# Tuning a nanobody against an NTF2-family protein

The target is a nuclear transport factor 2 (NTF2) family protein from Lentzea, possibly one domain of it.

Target sequence: MSDIEAIRALTHRYALLLDTATSDGIEQVFSSDAVFDASAIDLPVLTGREAIRGFWHAVFDLTTHTAHTATNHIIDTEAGTGTHYLRAEMLYKDGSTTLITVLNTDTYQCTDDGWRITHRLVKPLLPLVRG

The binder is a 119-residue nanobody, numbered sequentially rather than by an antibody scheme.

Starting sequence: QVQLVESGGGLVQPGGSLRLSCAASGFDIQYYRMYWVRQAPGKGPEWLSHMINDPSNAKYTDSVKGRFTISRDNAKNTLYLQMNSLKPDDTAVYYCVAGLFPSGSFDYWGQGTQVTVSS

Computed backbone of the complex, before any changes:
Amino acid sequence: MSDIEAIRALTHRYALLLDTATSDGIEQVFSSDAVFDASAIDLPVLTGREAIRGFWHAVFDLTTHTAHTATNHIIDTEAGTGTHYLRAEMLYKDGSTTLITVLNTDTYQCTDDGWRITHRLVKPLLPLVRG
Amino acid sequence: QVQLVESGGGLVQPGGSLRLSCAASGFDIQYYRMYWVRQAPGKGPEWLSHMINDPSNAKYTDSVKGRFTISRDNAKNTLYLQMNSLKPDDTAVYYCVAGLFPSGSFDYWGQGTQVTVSS
Repeated sequence: MSDIEAIRALTHRYALLLDTATSDGIEQVFSSDAVFDASAIDLPVLTGREAIRGFWHAVFDLTTHTAHTATNHIIDTEAGTGTHYLRAEMLYKDGSTTLITVLNTDTYQCTDDGWRITHRLVKPLLPLVRG
Repeated sequence: QVQLVESGGGLVQPGGSLRLSCAASGFDIQYYRMYWVRQAPGKGPEWLSHMINDPSNAKYTDSVKGRFTISRDNAKNTLYLQMNSLKPDDTAVYYCVAGLFPSGSFDYWGQGTQVTVSS
């Protein structure tokens, strides 16, 4: 697997774990000290993998179905950085829905056990849609 | 068994101050957008203020900006509203509300606490 393929797979694993409602395998996606900064869409800054796991479980508590789709990857393996679009669709237990469309700007690090996300900055591409 | 329980309401004279508290149980407020919403007699709900987990991100509606301060203590799982320079128009039931996402149906609501500003 090329470095580009391995880095892209991090975001696809992220989406699969969320959409199957498990944090088992989050260690293969985020470094232990990873930062997830969603403050630009009025969500918390999560410092550390365990904070990210905690937020994921809050999402699992409120939703019945989610679908996260990542596209438009641009990856610089030398810099250990990349961007991609992420589209998140949520169906809540109360029957309501949201659609979030964002640009993620990532920093990656290669460890002995493979690549990890160390920083994800989330910025809005479209206003949030409610259903 | 999620609960949000507001306290600290009461009767106060114009120009006075109150501090509202909201104790959360059954979930961890550090992951949530936390709100204060009020409903005056005969009116619909009015959003007053919210914050995410960082106090520097607090936001306020114009009518309370400069007079009210939202804060939280994540270790105590508690949200606060400091209300200063109270006016008769501030008379309402005040609700503590939690939402995980900005446009989600507000996921958890408290029962409310009455604030009455009257001379």

The site on the target spans a largely nonpolar helical face (Ala51, Gly54, Phe55, Ala58, Val59, Leu62), a loop bearing Asp42 and Leu43, strand residues Met90 and Tyr92, and the C-terminal tail. All structures and outcomes here are model predictions, not experimental results. Each round mutates the best design so far, called the reference, and is compared with it.

## CDR3 and its neighbours in CDR1 and CDR2

Round 1 changes Leu100 to Ser in CDR3, which is predicted to make the binder less potent. Leucine rests against target Phe55, Ala58, Val59 and Leu62, whereas the mutant has no reliable pose. Small, polar serine probably leaves this greasy patch uncovered.

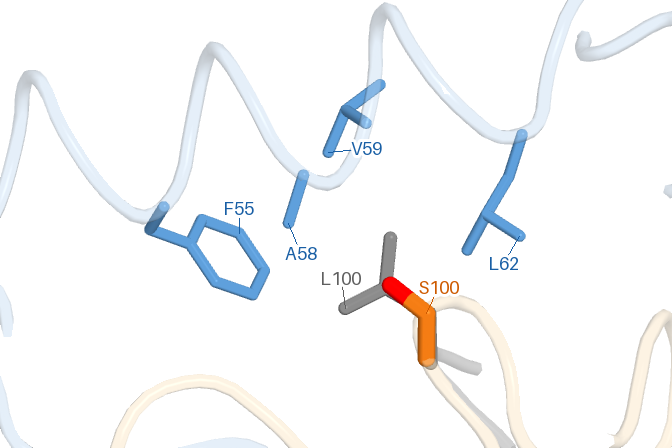
Leu100 to Ser beside target Phe55, Ala58, Val59 and Leu62, with the old side chain gray, the new one orange and target residues blue. Throughout, dashed lines are the polar contacts of just the one model drawn; only those that persist from model to model count as bonds in the text.

Round 2 combines Arg33 to Phe, Leu100 to Glu and Phe101 to Leu, and predicted binding is greatly diminished. In the reference, CDR1's Arg33 forms a salt bridge and a backbone hydrogen bond with target Asp42, while Phe101 nestles among target Leu43, Phe55, Val59, Met90, Tyr92 and Ile100. The mutant cannot be placed confidently. Losing the charge pair, burying an acid and shrinking Phe101 could each contribute.

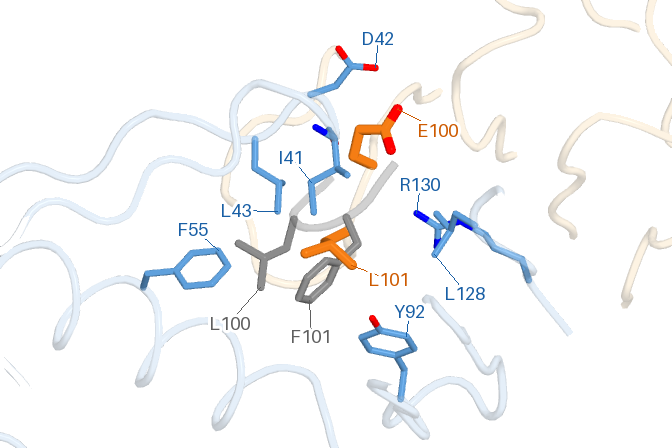
Phe101 to Leu and Leu100 to Glu, with target residues including Asp42, Leu43, Phe55 and Tyr92.

In round 3, incorporating Gly104 to Asp is expected to leave affinity about the same. Glycine has no steady partner, and aspartate only grazes target Arg130. Meanwhile, binder Phe101 loses target Phe55 and Ile100, and binder Pro102 loses target Leu128. The mutation is not kept.

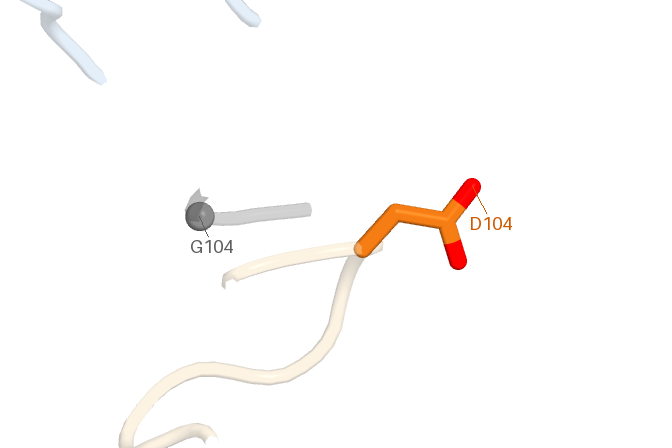
Gly104 to Asp, with the old binder laid onto the new pose and no target residue near enough to draw.

Round 4 brings Arg33 to Tyr, His50 to Lys and Leu100 to Tyr, which the model suggests render the binder far less potent. Arg33 and CDR2's His50 both hydrogen-bond to target Asp42 in the reference, but the mutant's placement is uncertain. Any charge that lysine offers evidently fails to compensate for the set as a whole.

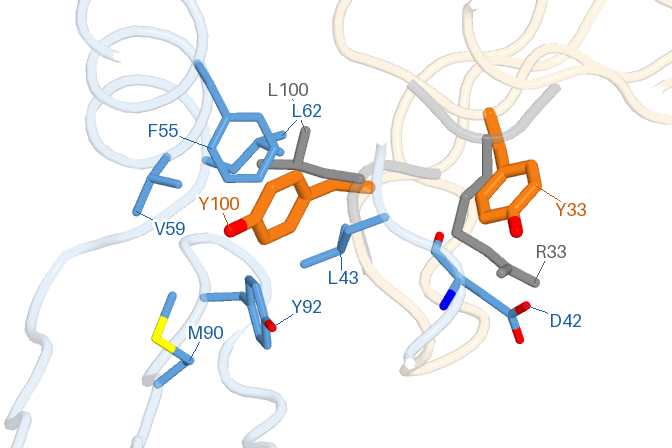
Leu100 to Tyr and Arg33 to Tyr, with target residues including Asp42, Phe55, Val59 and Leu62.

With Leu100 to His alone in round 5, modelled binding appears sharply diminished. No dependable pose emerges. A flat, polar ring is probably a poor substitute for branched hydrocarbon against the target helix.

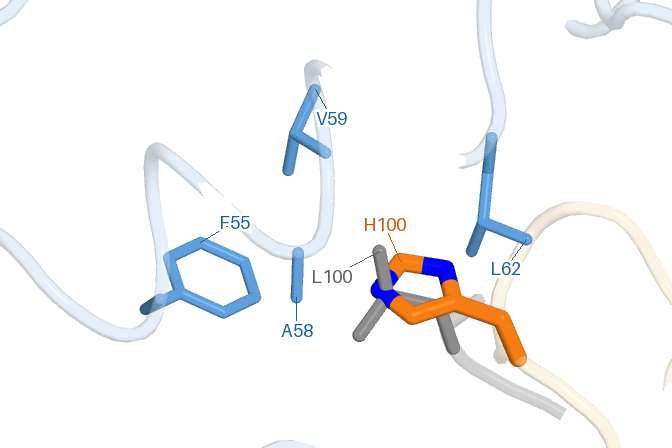
Leu100 to His beside target Phe55, Ala58, Val59 and Leu62.

Round 6 incorporates Arg33 to Ile, Ser105 to Thr and Asp107 to Leu, and is predicted to reduce affinity. In the reference, Ser105 skims target Ser96 and Asp107 lies against target Leu62. The new pose is unresolved. Isoleucine cannot form a salt bridge with target Asp42, though its share of the loss is unknown.

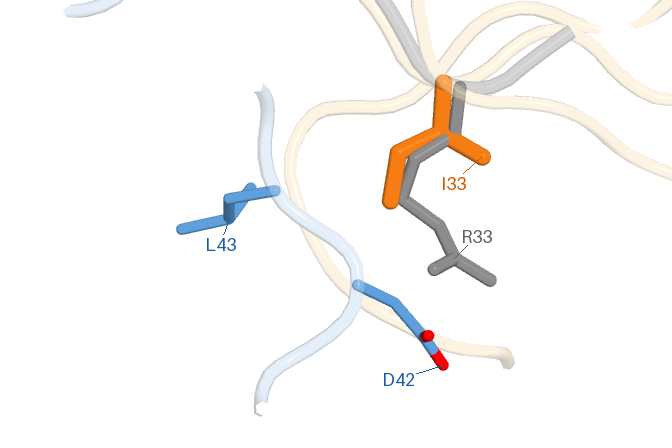
Arg33 to Ile beside target Asp42 and Leu43.

## CDR3 along the target's tail and strands

Round 7 changes Ser103 to Gly, which is predicted to make the binder more potent. Serine sits against target Leu128 and Arg130, while glycine merely brushes Arg130. Reduced contact does not explain the gain, but glycine's backbone freedom may let the loop settle more comfortably. This design becomes the reference.

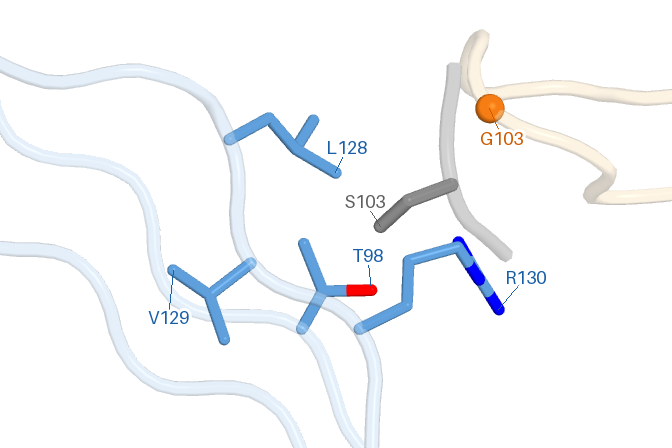
Ser103 to Gly near target Thr98, Leu128, Val129 and Arg130.

In the presence of Gly99 to Lys, Ser105 to Pro and Asp107 to Ala in round 8, computed binding is enhanced. Lys99 lightly touches target Gly131, where glycine had no steady contact. Pro105 trades serine's faint contact with target Arg130 for a seat against target Tyr92 and Asp94. Ala107 still meets target Leu62, though binder Phe101 loses target Ile100. Proline may stiffen the loop, and alanine removes a charge beside a nonpolar residue, but this round cannot separate their effects. All three enter the reference.

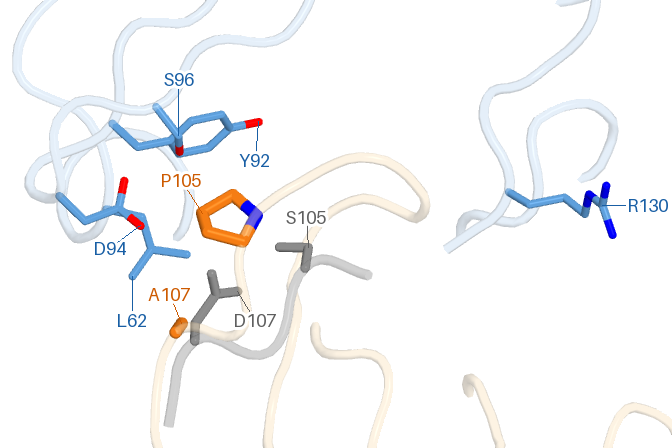
Ser105 to Pro and Asp107 to Ala, with target Leu62, Tyr92, Asp94, Ser96 and Arg130.

## The CDR loops around the target helix and Asp42 loop

Round 9 incorporates Arg33 to Tyr, Tyr35 to Asp and Phe101 to Tyr, and is expected to cut affinity severely. The model finds no convincing pose. Tyr35 has no steady target contact, but the other mutations remove the salt bridge to target Asp42 and add a hydroxyl to a ring in mostly nonpolar surroundings. Any of the three could be costly.

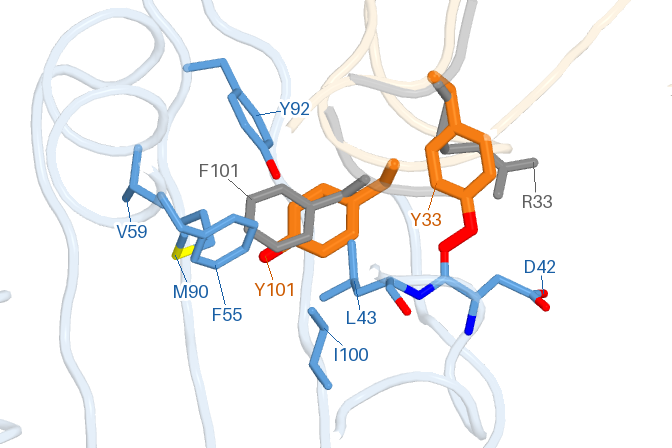
Phe101 to Tyr and Arg33 to Tyr, with target residues including Asp42, Phe55, Met90 and Tyr92.

Round 10 makes Tyr31 to Val, Phe101 to Lys and Pro102 to Ala, predicted to render the binder much less potent. In the reference, Tyr31 covers target Leu46, Ala51, Gly54 and Phe55, and Pro102 adjoins target Asp42. The mutant's pose is unreliable. Valine offers less surface, and lysine would bring charge into Phe101's hydrophobic pocket, so several causes are plausible.

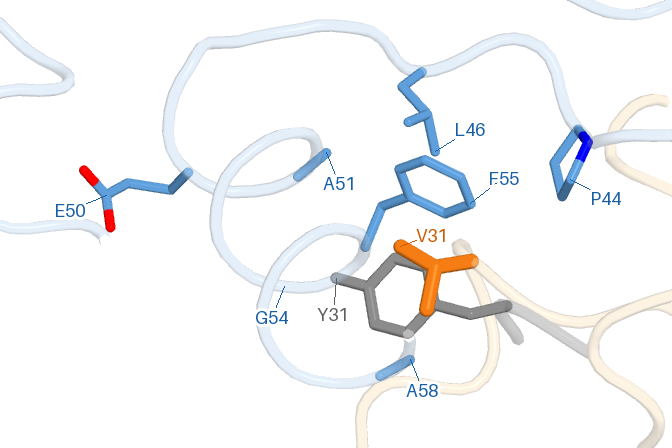
Tyr31 to Val, with target residues including Leu46, Ala51, Gly54 and Phe55.

With Gln30 to Arg, Asn53 to Asp and Lys99 to Ile in round 11, predicted binding is diminished. Positions 30 and 99 lose their light touches on target Pro44 and Gly131, respectively, while Asp53 newly skims target Pro44 and Val45. CDR3 contacts also shift: Gly103 gains a backbone hydrogen bond to target Arg130, Pro105 swaps target Asp94 for Ser96, and Phe106 replaces Ala107 against target Leu62. These exchanges reveal no single cause.

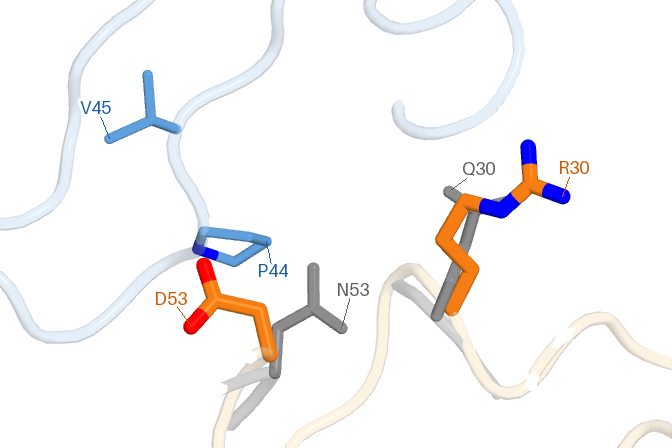
Asn53 to Asp and Gln30 to Arg near target Pro44 and Val45.

In round 12, incorporating Leu100 to Phe is predicted to reduce affinity greatly. Phenylalanine reaches the same four helix residues as leucine, yet binder Phe101 loses target Phe55 and Val59, and binder Ala107 loses target Leu62. The larger ring seems to crowd out its neighbours. Taken with serine and histidine, this suggests that position 100 needs the right shape as well as hydrophobicity.

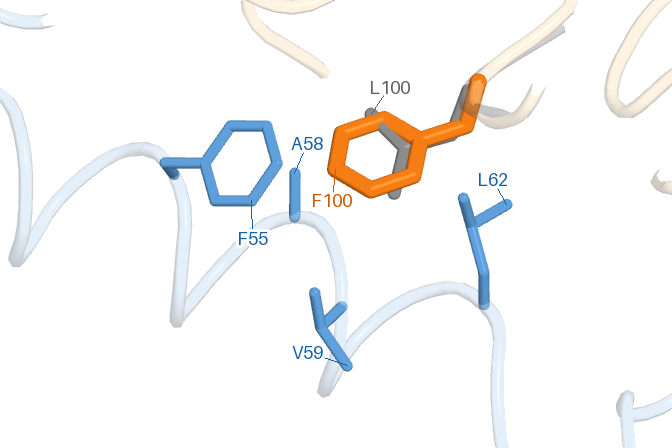
Leu100 to Phe beside target Phe55, Ala58, Val59 and Leu62.

Round 13 introduces Tyr31 to Pro, Arg33 to Gly and Tyr35 to Glu, which in the model leave the binder far less potent. Proline keeps target Gly54 and Phe55 but gives up Leu46 and Ala51. Glycine abandons target Asp42, and position 35 still has no steady partner. Binder Gln30 picks up target Ala51, and binder Asn53 gains target Pro44 and a hydrogen bond to the Val45 backbone, apparently without making up the loss.

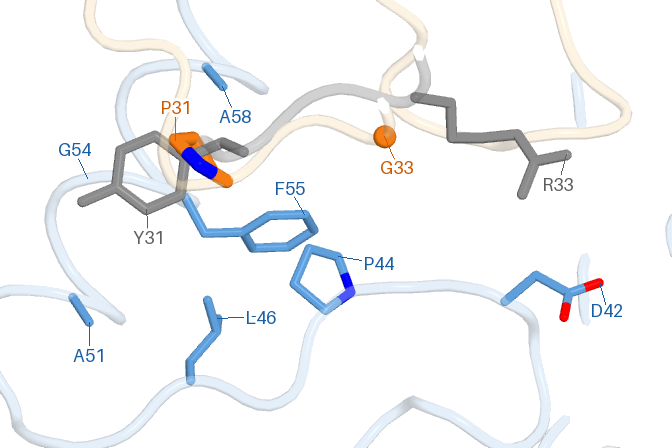
Tyr31 to Pro and Arg33 to Gly, with target residues including Asp42, Leu46, Ala51 and Phe55.

In the presence of Tyr32 to Leu in round 14, modelled binding appears essentially unaffected. Leucine retains target Leu62 but drops Ala58. Binder Leu100 also loses Ala58, and binder Phe101 loses target Tyr92. In exchange, binder Arg33, Ile52 and Asn53 gain target Leu43, Ser39 and Pro44, respectively. The changes may roughly cancel, and the reference keeps tyrosine.

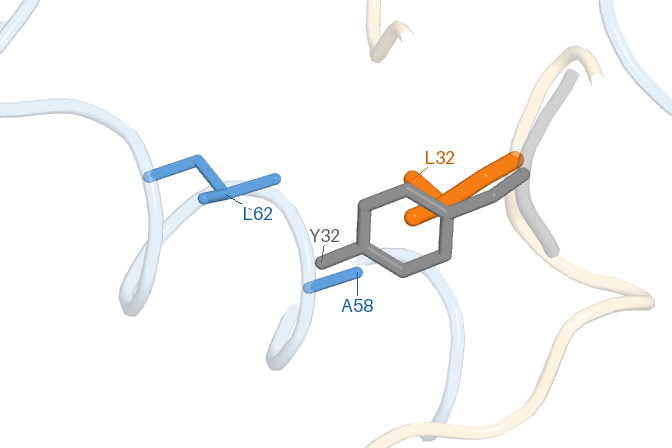
Tyr32 to Leu beside target Ala58 and Leu62.

## Binder position 107 and target Leu62

Round 15 incorporates Ala107 to Leu, which is expected to reduce affinity sharply. Both side chains meet target Leu62, so the contacts do not explain the drop. Extra bulk may strain the base of CDR3.

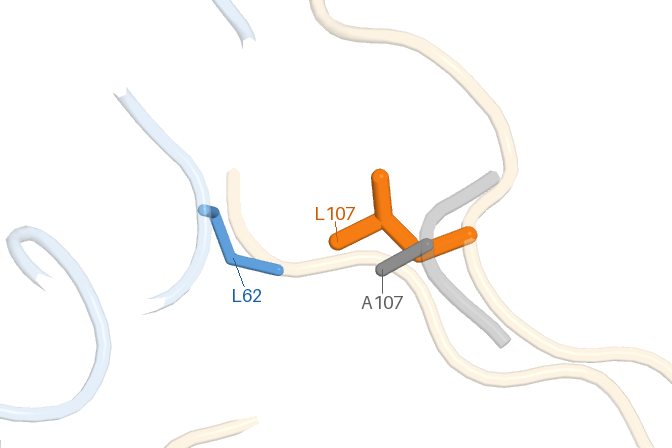
Ala107 to Leu beside target Leu62.

Round 16 changes Ala107 to Asp, restoring the starting residue, and is predicted to make the binder less potent. Contact with target Leu62 persists, and binder Gly103 gains a backbone hydrogen bond to target Arg130. Since both larger residues do worse, small size may be what matters here. The reversal also suggests that alanine contributes to the gain in round 8.

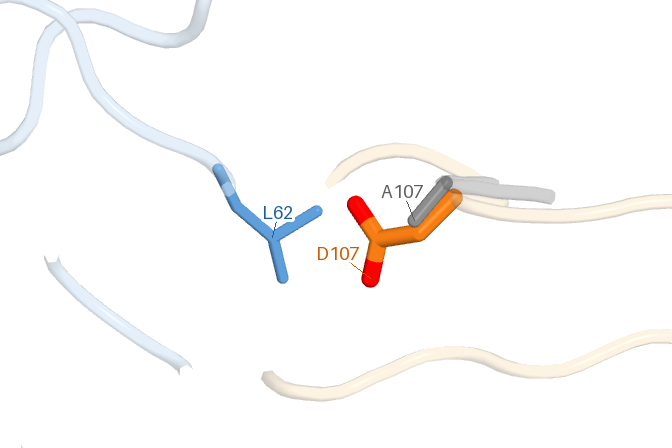
Ala107 to Asp beside target Leu62.

## What this target wants

The best design is the reference from round 8, carrying Gly99 to Lys, Ser103 to Gly, Ser105 to Pro and Asp107 to Ala. It is predicted to bind far better than the start, with moderate confidence in its modelled interface.

Final sequence: QVQLVESGGGLVQPGGSLRLSCAASGFDIQYYRMYWVRQAPGKGPEWLSHMINDPSNAKYTDSVKGRFTISRDNAKNTLYLQMNSLKPDDTAVYYCVAKLFPGGPFAYWGQGTQVTVSS

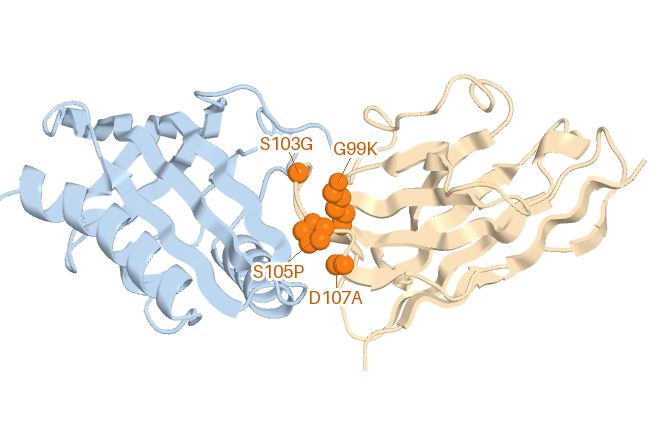
The final complex, with the target pale blue, the binder pale orange and side chains that differ from the start as orange spheres.

The predictions favor a nonpolar core with a charge pair beside it. Binder Leu100 fits the target helix at Phe55, Ala58, Val59 and Leu62, and Phe101 sits among target Leu43, Phe55, Val59, Met90 and Tyr92. Binder Tyr31 extends the cover toward target Ala51 and Gly54, while Arg33 pairs with target Asp42. Every design altering Tyr31, Arg33 or Phe101 fares worse, although these are only ever changed alongside other mutations.

Around this core, the predictions favor glycine at binder position 103 and alanine at 107. Pro105, against target Tyr92 and Asp94, and Lys99 are supported only as part of a group. Position 32 tolerates leucine, and 104 tolerates aspartate in the starting design. The models argue against polar or aromatic replacements at 100, leucine or aspartate at 107, and combinations that sacrifice the salt bridge or put polar groups in the Phe101 pocket.